# Interface replacements in a nanobody designed against a bacterial endonuclease

The target is an endonuclease from Bacteria candidate phyla.

Target sequence: MYYVYILRSGSNNKYYIGYTSDLNQRIKSHNSGRNKSTKVGIPWKVVHNEQFEDKKSAWLREKQIKDYKGGEAFKKLINGGVA

Starting nanobody, numbered sequentially along the chain: QVQLQESGGGLVQAGGSLRLSCAASGSVSRIVRMGWYRQAPGKQRELVAAIDQFGVPAYANSVKGRFTISRDNAANTVYLQMNSLKPEDTAVYYCNVQKRQIGGLSKLYWGQGTQVTVSS

Modelled complex:
């Protein structure tokens, strides 16, 4: 089981998009301070996640969400996913 | 709970077409993705096509140019138009819905599947 996830920083309000096979451990890792790319944004909170049975589907979805580049599709996704 | 009703499967000759439909009912708020997976005997279930709430599709390479996914958000229904069918498209096709949960992990819902058989 795989998860595509979006985090929001509580310190700088930036977003981080990733995928993982273990969402709980990945969030703990981001909030531990051991990841240079996300350290300055601690604490991180999950604002969106999607579940996938296979890695390829999760990877494709992560790429698709990154291609929104913070636009209208992205904003609607993190605000509950519906109009 | 989300209930999924699939239709449109059947037997078709190679080169033919079928259109699958899947209607979601019940607690249908916050559906963020709808799509189709397929499973042939002895194989793992694989993605065929999916579409998000904004109408952005994704396709497996094996079906690009032959299959078209579409979605009616008002009816909470997803469609798969399957053209130029090949014997290797023979599988059980499963409707799949991703629903966002407030304060928790999103949830997958699966249909019971509909058989598609493509004869040579």
């Amino acid at each position: 089981m795989y998860y595509v996830y979006i985090l929001r920083s509580g310190s700088n309000n930036k977003y981080y998009i990733g995928y993982t096979s273990d969402l709980n451990q990945r969030i703990k890792s981001h909030n531990s301070g051991r990841n240079k790319s996300t350290k300055v944004g601690i604490p991180w909170k999950v604002v969106h996640n999607e579940q996938f049975e296979d890695k390829k589907s999760a990877w494709l979805r992560e790429k698709q969400i990154k291609d929104y580049k913070g636009g209208e599709a992205f904003k609607k996704l993190i605000n509950g996913g519906v109009a | 709970q989300v209930q999924l009703q699939e239709s449109g499967g059947g037997l078709v000759q190679a080169g033919g077409s079928l259109r699958l439909s899947c209607a979601a009912s019940g607690s249908v708020s916050r559906i963020v993705r709808m799509g189709w997976y397929r499973q042939a005997p002895g194989k793992q279930r694989e993605l065929v096509a999916a579409i998000d709430q904004f109408g952005v599709p994704a396709y497996a390479n094996s079906v690009k140019g032959r299959f078209t996914i579409s979605r009616d958000n008002a009816a909470n229904t997803v469609y798969l138009q399957m053209n130029s069918l090949k014997p290797e498209d023979t599988a059980v096709y499963y409707c799949n819905v991703q629903k966002r949960q407030i304060g928790g992990l999103s949830k997958l819902y699966w249909g019971q599947g509909t058989q598609v058989t493509v004869s040579s």

All structures and changes in binding described here are computational predictions, not laboratory measurements.

## Mutant 1

Replacing Val32 with Asn in the binder's CDR1 is predicted to be neutral. Neither this mutant nor the starting design docks convincingly, so contacts cannot be compared.

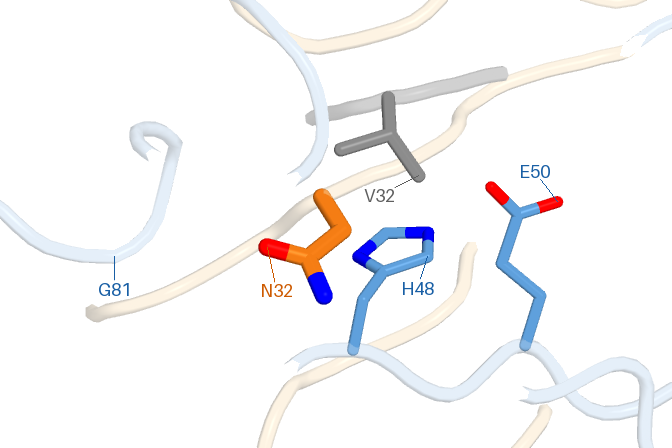
Val32 to Asn near target His48, Glu50 and Gly81, with the old side chain gray, the new one orange and target residues blue. In every panel, a dashed line is a polar contact in that particular model; the text goes by what most predictions agree on, which may be fewer bonds.

## Mutant 2

Gln98 to His, in CDR3, underperforms the starting design in silico. The binder's placement remains uncertain, leaving the decline unexplained.

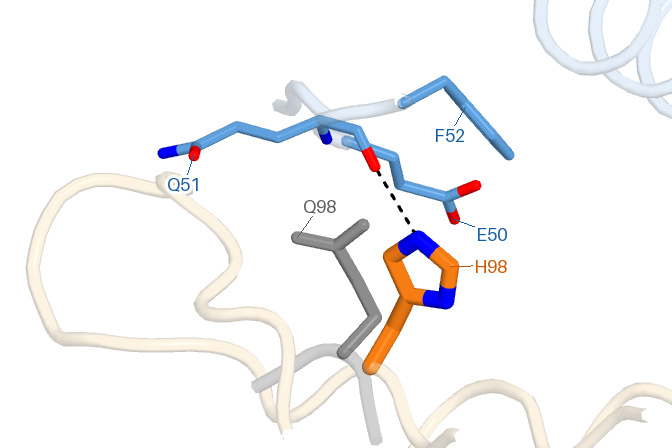
Gln98 to His beside target Glu50, Gln51 and Phe52.

## Mutant 3

Val28 to Thr, in CDR1, is predicted to be tolerated, without benefit. It adds a hydroxyl with little change in shape, and no defined binding mode emerges.

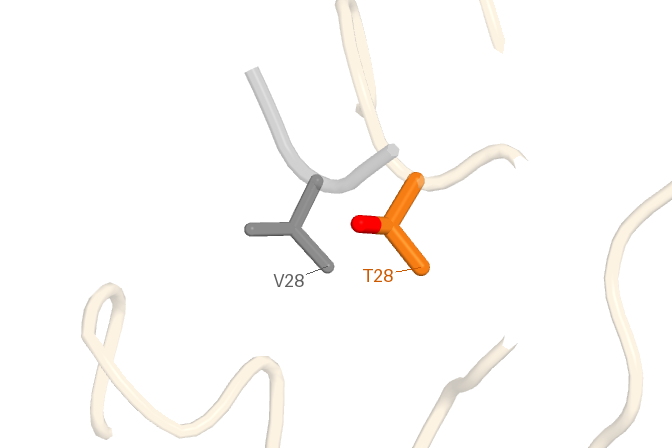
Val28 to Thr, with no target residue close enough to draw.

## Mutant 4

Together, Arg30 to His, Asp52 to Phe and Leu108 to Arg, one in each CDR, are predicted to be damaging. There is no reliable complex to interpret, and no single replacement can be blamed.

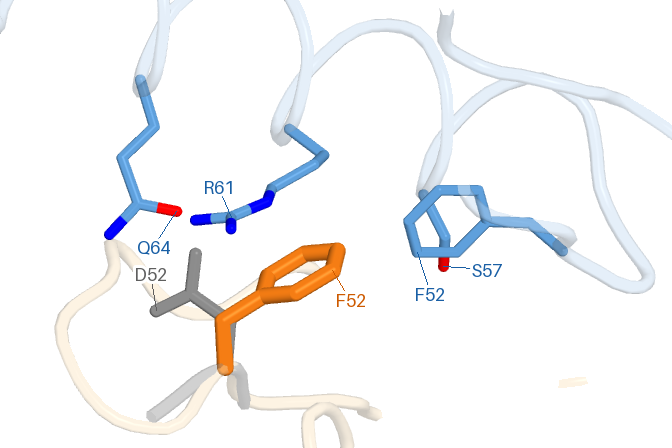
Asp52 to Phe near target Phe52, Ser57, Arg61 and Gln64, with the old binder superposed on the new pose.

## Mutant 5

Leu105 to Glu underperforms in silico. This CDR3 position turns from hydrophobic to acidic, but docking is too uncertain to show the consequences. The starting design remains the best design so far.

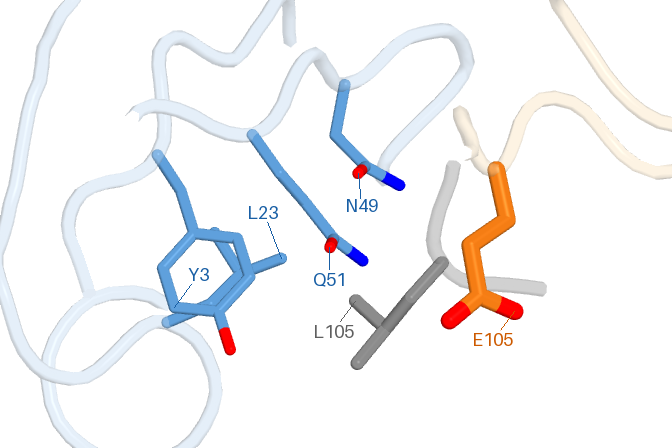
Leu105 to Glu near target Tyr3, Leu23, Asn49 and Gln51.

## Mutant 6

Val32 to Asn in CDR1, combined with Phe54 to Glu and Ala58 to Ile in CDR2, outperforms the starting design in silico. A defined complex now appears. Binder Glu54 forms a salt bridge with target Lys76, Ile58 rests against target Arg61 and Gln64, and Asn32 grazes target His48.

An acid beside a lysine and a larger side chain for packing could both help seat CDR2. Asn32 alone is neutral, which points toward the CDR2 pair, although their contributions are not separated. All three replacements are carried forward.

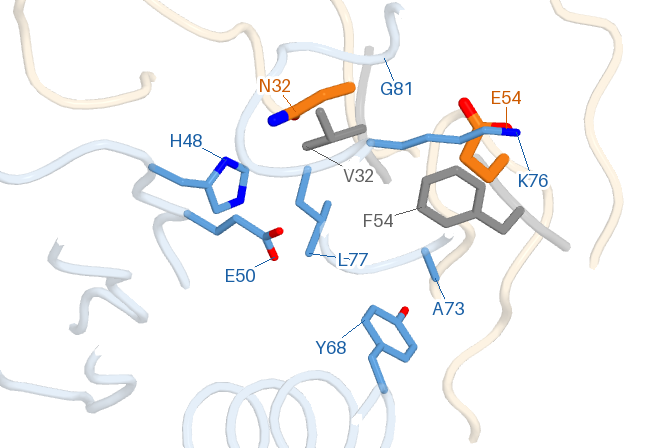
Phe54 to Glu and Val32 to Asn, with target residues including His48, Tyr68 and Lys76.

## Mutant 7

Combining Arg30 to Leu, Ile58 to Val and Leu108 to Phe is predicted to be severely damaging. The defined binding mode disappears. Beforehand, binder Ile58 lies against target Arg61 and Gln64, Leu108 meets target Met1 and Gln51, and Arg30 has no stable partner. Resizing two packed side chains may spoil the fit, but the cause is not isolated.

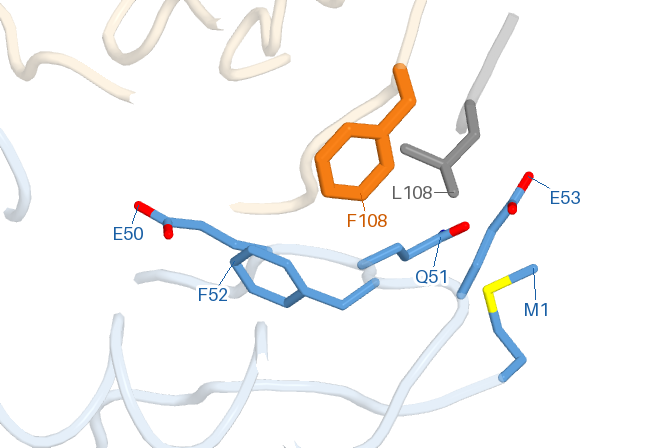
Leu108 to Phe, with target residues including Met1, Gln51 and Glu53.

## Mutant 8

A mutant carrying Arg33 to Lys, Val56 to Phe and Ser106 to Arg greatly underperforms in silico. Again, no reliable complex forms. In the best design so far, CDR3 Ser106 hydrogen-bonds to target Asn49 and the Gln51 backbone, a close fit that may exclude arginine. CDR1 Arg33 pairs with target Glu50 and contacts target Gln51 and Phe52, while CDR2 Val56 only brushes target Gln64 and Tyr68. Any of the three replacements could contribute.

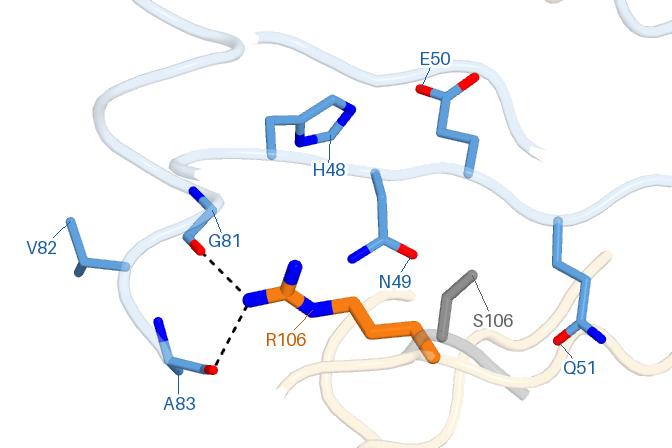
Ser106 to Arg, with target residues including Asn49, Glu50 and Gln51.

## Mutant 9

Asp52 to Phe, now alone, outperforms the best design so far by a wide margin in silico. The CDR2 aspartate forms a salt bridge with target Arg61, whereas the ring lies against target Glu50, Phe52 and Arg61. Binder Glu54 switches its salt bridge from target Lys76 to Arg61 and gains a hydrogen bond to target Tyr68. Binder Arg33 loses its contacts with target Glu50 and Phe52.

The ring probably buries more surface while Glu54 takes over the charge pairing. Phe52 is carried forward. Its presence in mutant 4 shows that an unfavorable combination can contain a replacement that helps in another background.

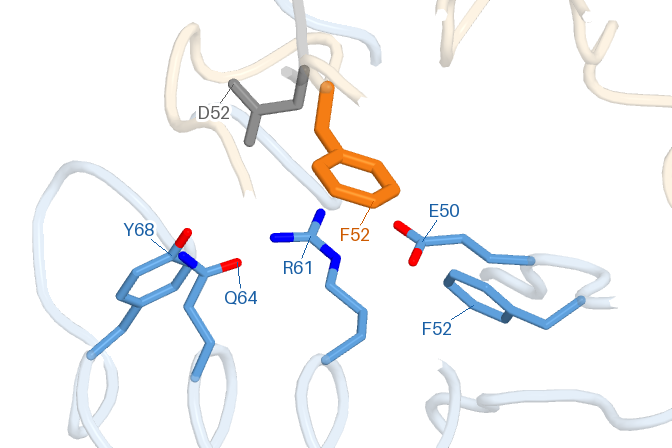
Asp52 to Phe among target Glu50, Phe52, Arg61, Gln64 and Tyr68.

## Mutant 10

Ser29 to Asp, in CDR1, makes no appreciable difference in silico. Neither side chain engages the target consistently, which may explain why the added charge matters little. It is not retained.

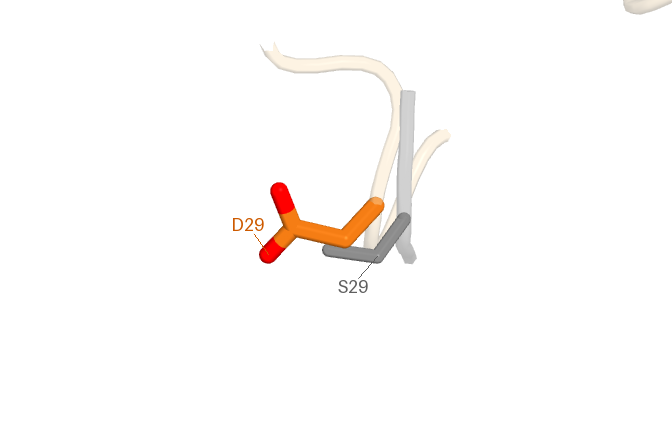
Ser29 to Asp, with no target residue close enough to draw.

## Mutant 11

Phe52 to Asp, together with Arg100 to Ser and Leu105 to Pro in CDR3, is predicted to be highly damaging. The binder no longer docks reliably. Reversing the gain of mutant 9 is a likely contributor. Proline may also distort CDR3 where Leu105 leans on target Tyr3 and Leu23, whereas Arg100 has only a marginal contact with target Gly80 to lose.

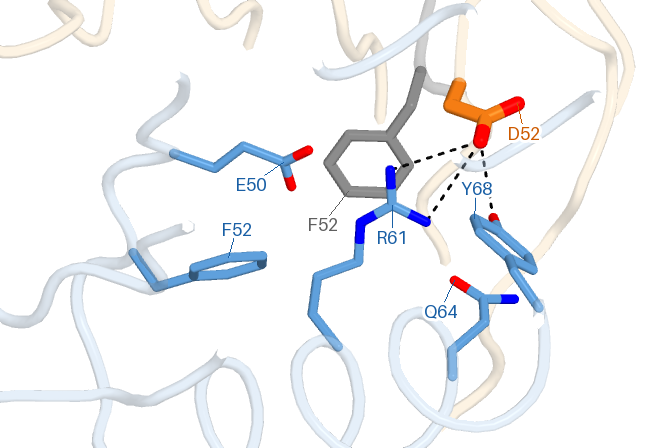
Phe52 to Asp, with target residues including Glu50, Phe52 and Arg61.

## Mutant 12

Arg33 to Ile is predicted to be advantageous. This CDR1 arginine, already without its salt bridge, offers only a hydrogen bond to the target Gln51 backbone. Isoleucine instead sits against target Glu50. Binder Leu47 gains contact with target Phe52 and binder Gln53 bonds to the target Lys76 backbone, although some CDR3 contacts are lost. A compact hydrophobic residue may fit here better than a long, unpaired cation. Ile33 is carried forward.

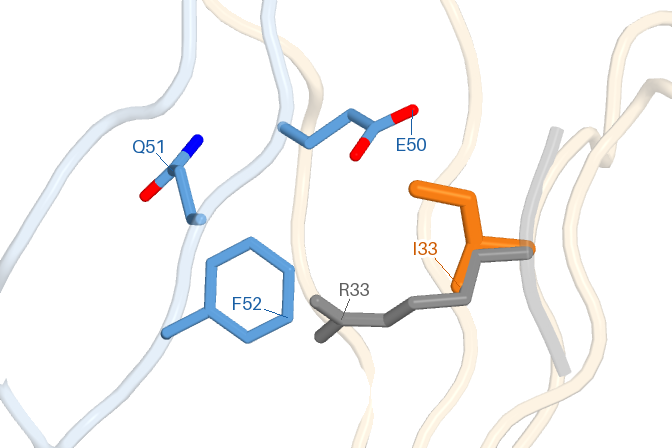
Arg33 to Ile beside target Glu50, Gln51 and Phe52.

## Mutant 13

In CDR3, Arg100 to Lys is predicted to be tolerated, with no gain. A hydrogen bond to the target Val47 backbone gives way to glancing contacts with target His48, Leu77 and Gly80, suggesting that this bond is dispensable. Arg100 stays.

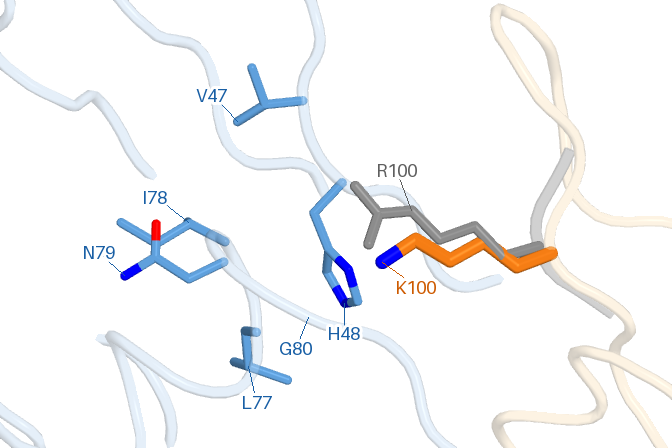
Arg100 to Lys, with target residues including Val47, His48, Leu77 and Gly80.

## Mutant 14

Leu108 to Lys underperforms in silico. The lysine preserves CDR3 packing against target Met1 and Gln51 and adds a salt bridge to target Glu53, but binder framework Arg45 loses its own bridge to that residue. The new charge appears to displace an existing partner.

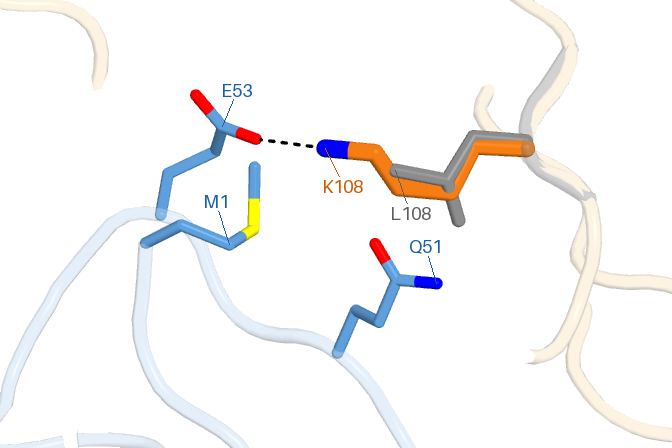
Leu108 to Lys beside target Met1, Gln51 and Glu53.

## Mutant 15

Leu108 to Arg roughly matches the best design so far in silico. Arginine also keeps the packing and pairs with target Glu53, but it lies against that residue too and spares the binder Arg45 bridge. This may explain why it fares better than lysine, while contacts lost by framework Tyr37 and Leu47 may cancel any gain. Leu108 stays.

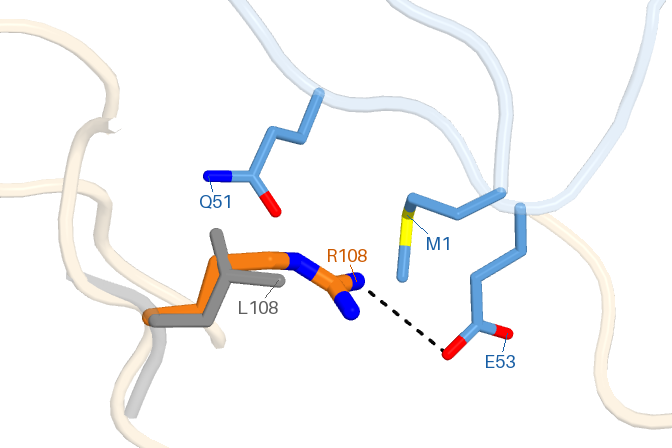
Leu108 to Arg beside target Met1, Gln51 and Glu53.

## Mutant 16

Val56 to Ala, in CDR2, is predicted to be damaging. Valine only skims target Gln64 and Tyr68. With alanine, the loop backbone gains hydrogen bonds to target Arg61, Gln64 and Tyr68, but framework Tyr37 loses its bond to target Glu53, and Leu47 leaves target Phe52 and Ser57. The smaller residue may let CDR2 shift at the framework's expense.

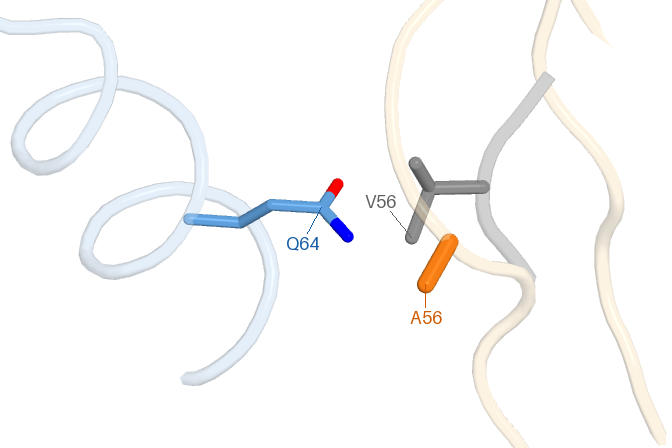
Val56 to Ala near target Gln64, with the old binder superposed on the new pose.

## Mutant 17

With Asn32 to His, Phe52 to Gln and Leu108 to Asn, the binder greatly underperforms in silico. His32 gains packing against target Glu50, but Gln52 keeps only target Arg61 of the ring's three partners. Asn108 trades packing against target Met1 and Gln51 for a hydrogen bond to the latter. Reduced hydrophobic contact is a plausible cause, though the replacements are not tested separately.

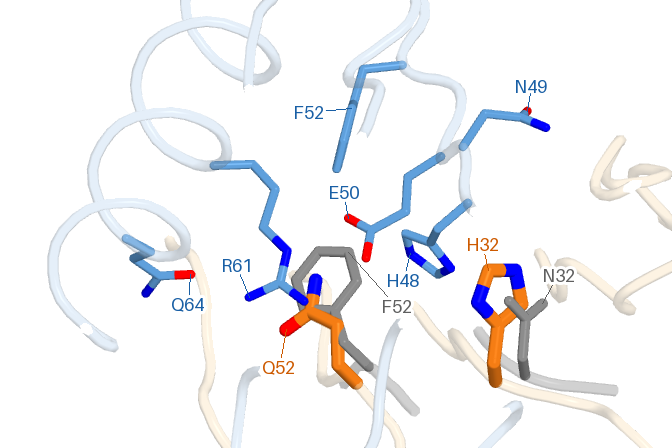
Phe52 to Gln and Asn32 to His, with target residues including His48, Glu50, Phe52 and Arg61.

## Mutant 18

Glu54 to Phe, which restores the starting residue, is predicted to be severely damaging. The glutamate pairs with target Arg61, hydrogen-bonds to target Tyr68 and nestles against target Ala73, Lys76 and Leu77. Phenylalanine keeps only the Lys76 contact. This site appears to need a carboxylate more than hydrophobic bulk.

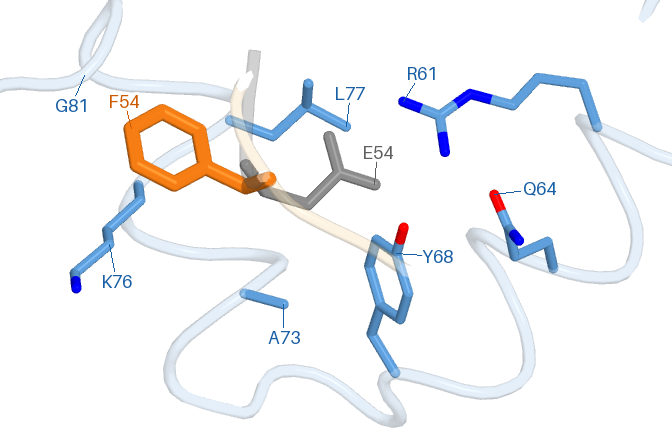
Glu54 to Phe, with target residues including Arg61, Tyr68 and Lys76.

## Mutant 19

Glu54 to Asp underperforms in silico. Aspartate keeps the charge but makes only faint contact with target Tyr68 and Ala73, and neighboring binder Gln53 loses its hydrogen bonds to the target Lys76 and Leu77 backbone. One methylene shorter, the acid probably cannot reach its polar partners.

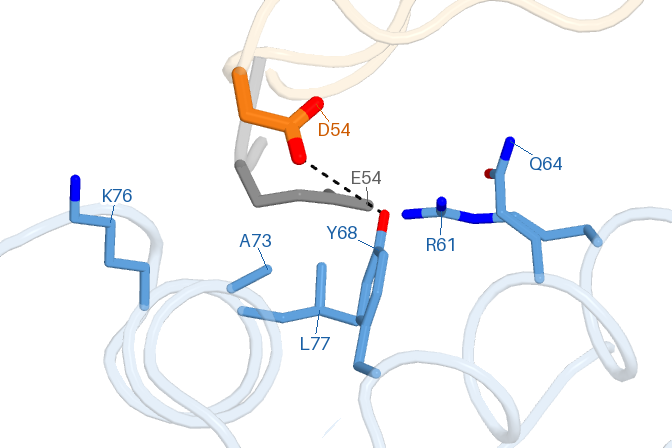
Glu54 to Asp, with target residues including Arg61, Tyr68 and Ala73.

## Final design and target preferences

Mutant 12 is the best design overall and greatly outperforms the starting design in silico, with a confidently predicted interface. It carries Val32 to Asn, Arg33 to Ile, Asp52 to Phe, Phe54 to Glu and Ala58 to Ile.

Final sequence: QVQLQESGGGLVQAGGSLRLSCAASGSVSRINIMGWYRQAPGKQRELVAAIFQEGVPIYANSVKGRFTISRDNAANTVYLQMNSLKPEDTAVYYCNVQKRQIGGLSKLYWGQGTQVTVSS

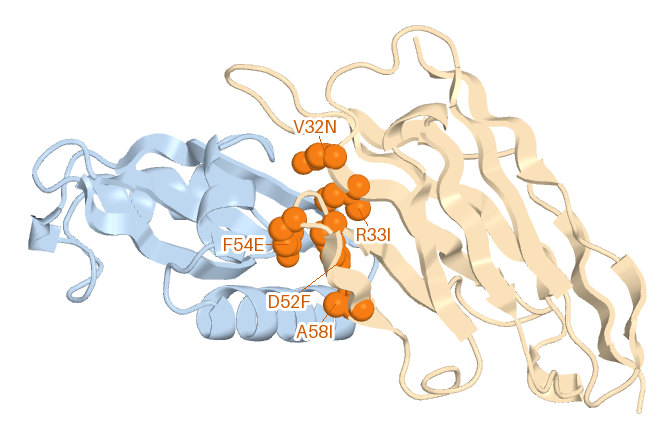
The final complex, with the target pale blue, the binder pale orange and side chains that differ from the start as orange spheres.

The predictions favor a binder whose CDR2 combines an aromatic ring at position 52, against target Glu50, Phe52 and Arg61, with a glutamate at 54, long enough to reach target Arg61 and Tyr68. Between them, binder Gln53 bonds to the target backbone. With this pair in place, isoleucine is preferred to arginine at 33, and valine to alanine at 56. The individual value of Asn32 and Ile58 is unresolved.

In the modelled CDR3, Gln98, Gly104 and Ser106 hydrogen-bond along the target strand bearing Asn49 and Gln51, while Leu105 and Leu108 supply packing. Framework Tyr37, Arg45 and Trp110 gather around target Glu53, and Leu47 covers target Phe52 and Ser57. The binder tolerates Asp29, Lys100 or Arg108 without predicted benefit.

The predictions disfavor removing the ring at 52, shortening or removing the acid at 54, and gaining local polar bonds at the cost of framework contacts, as Lys108 and Ala56 do.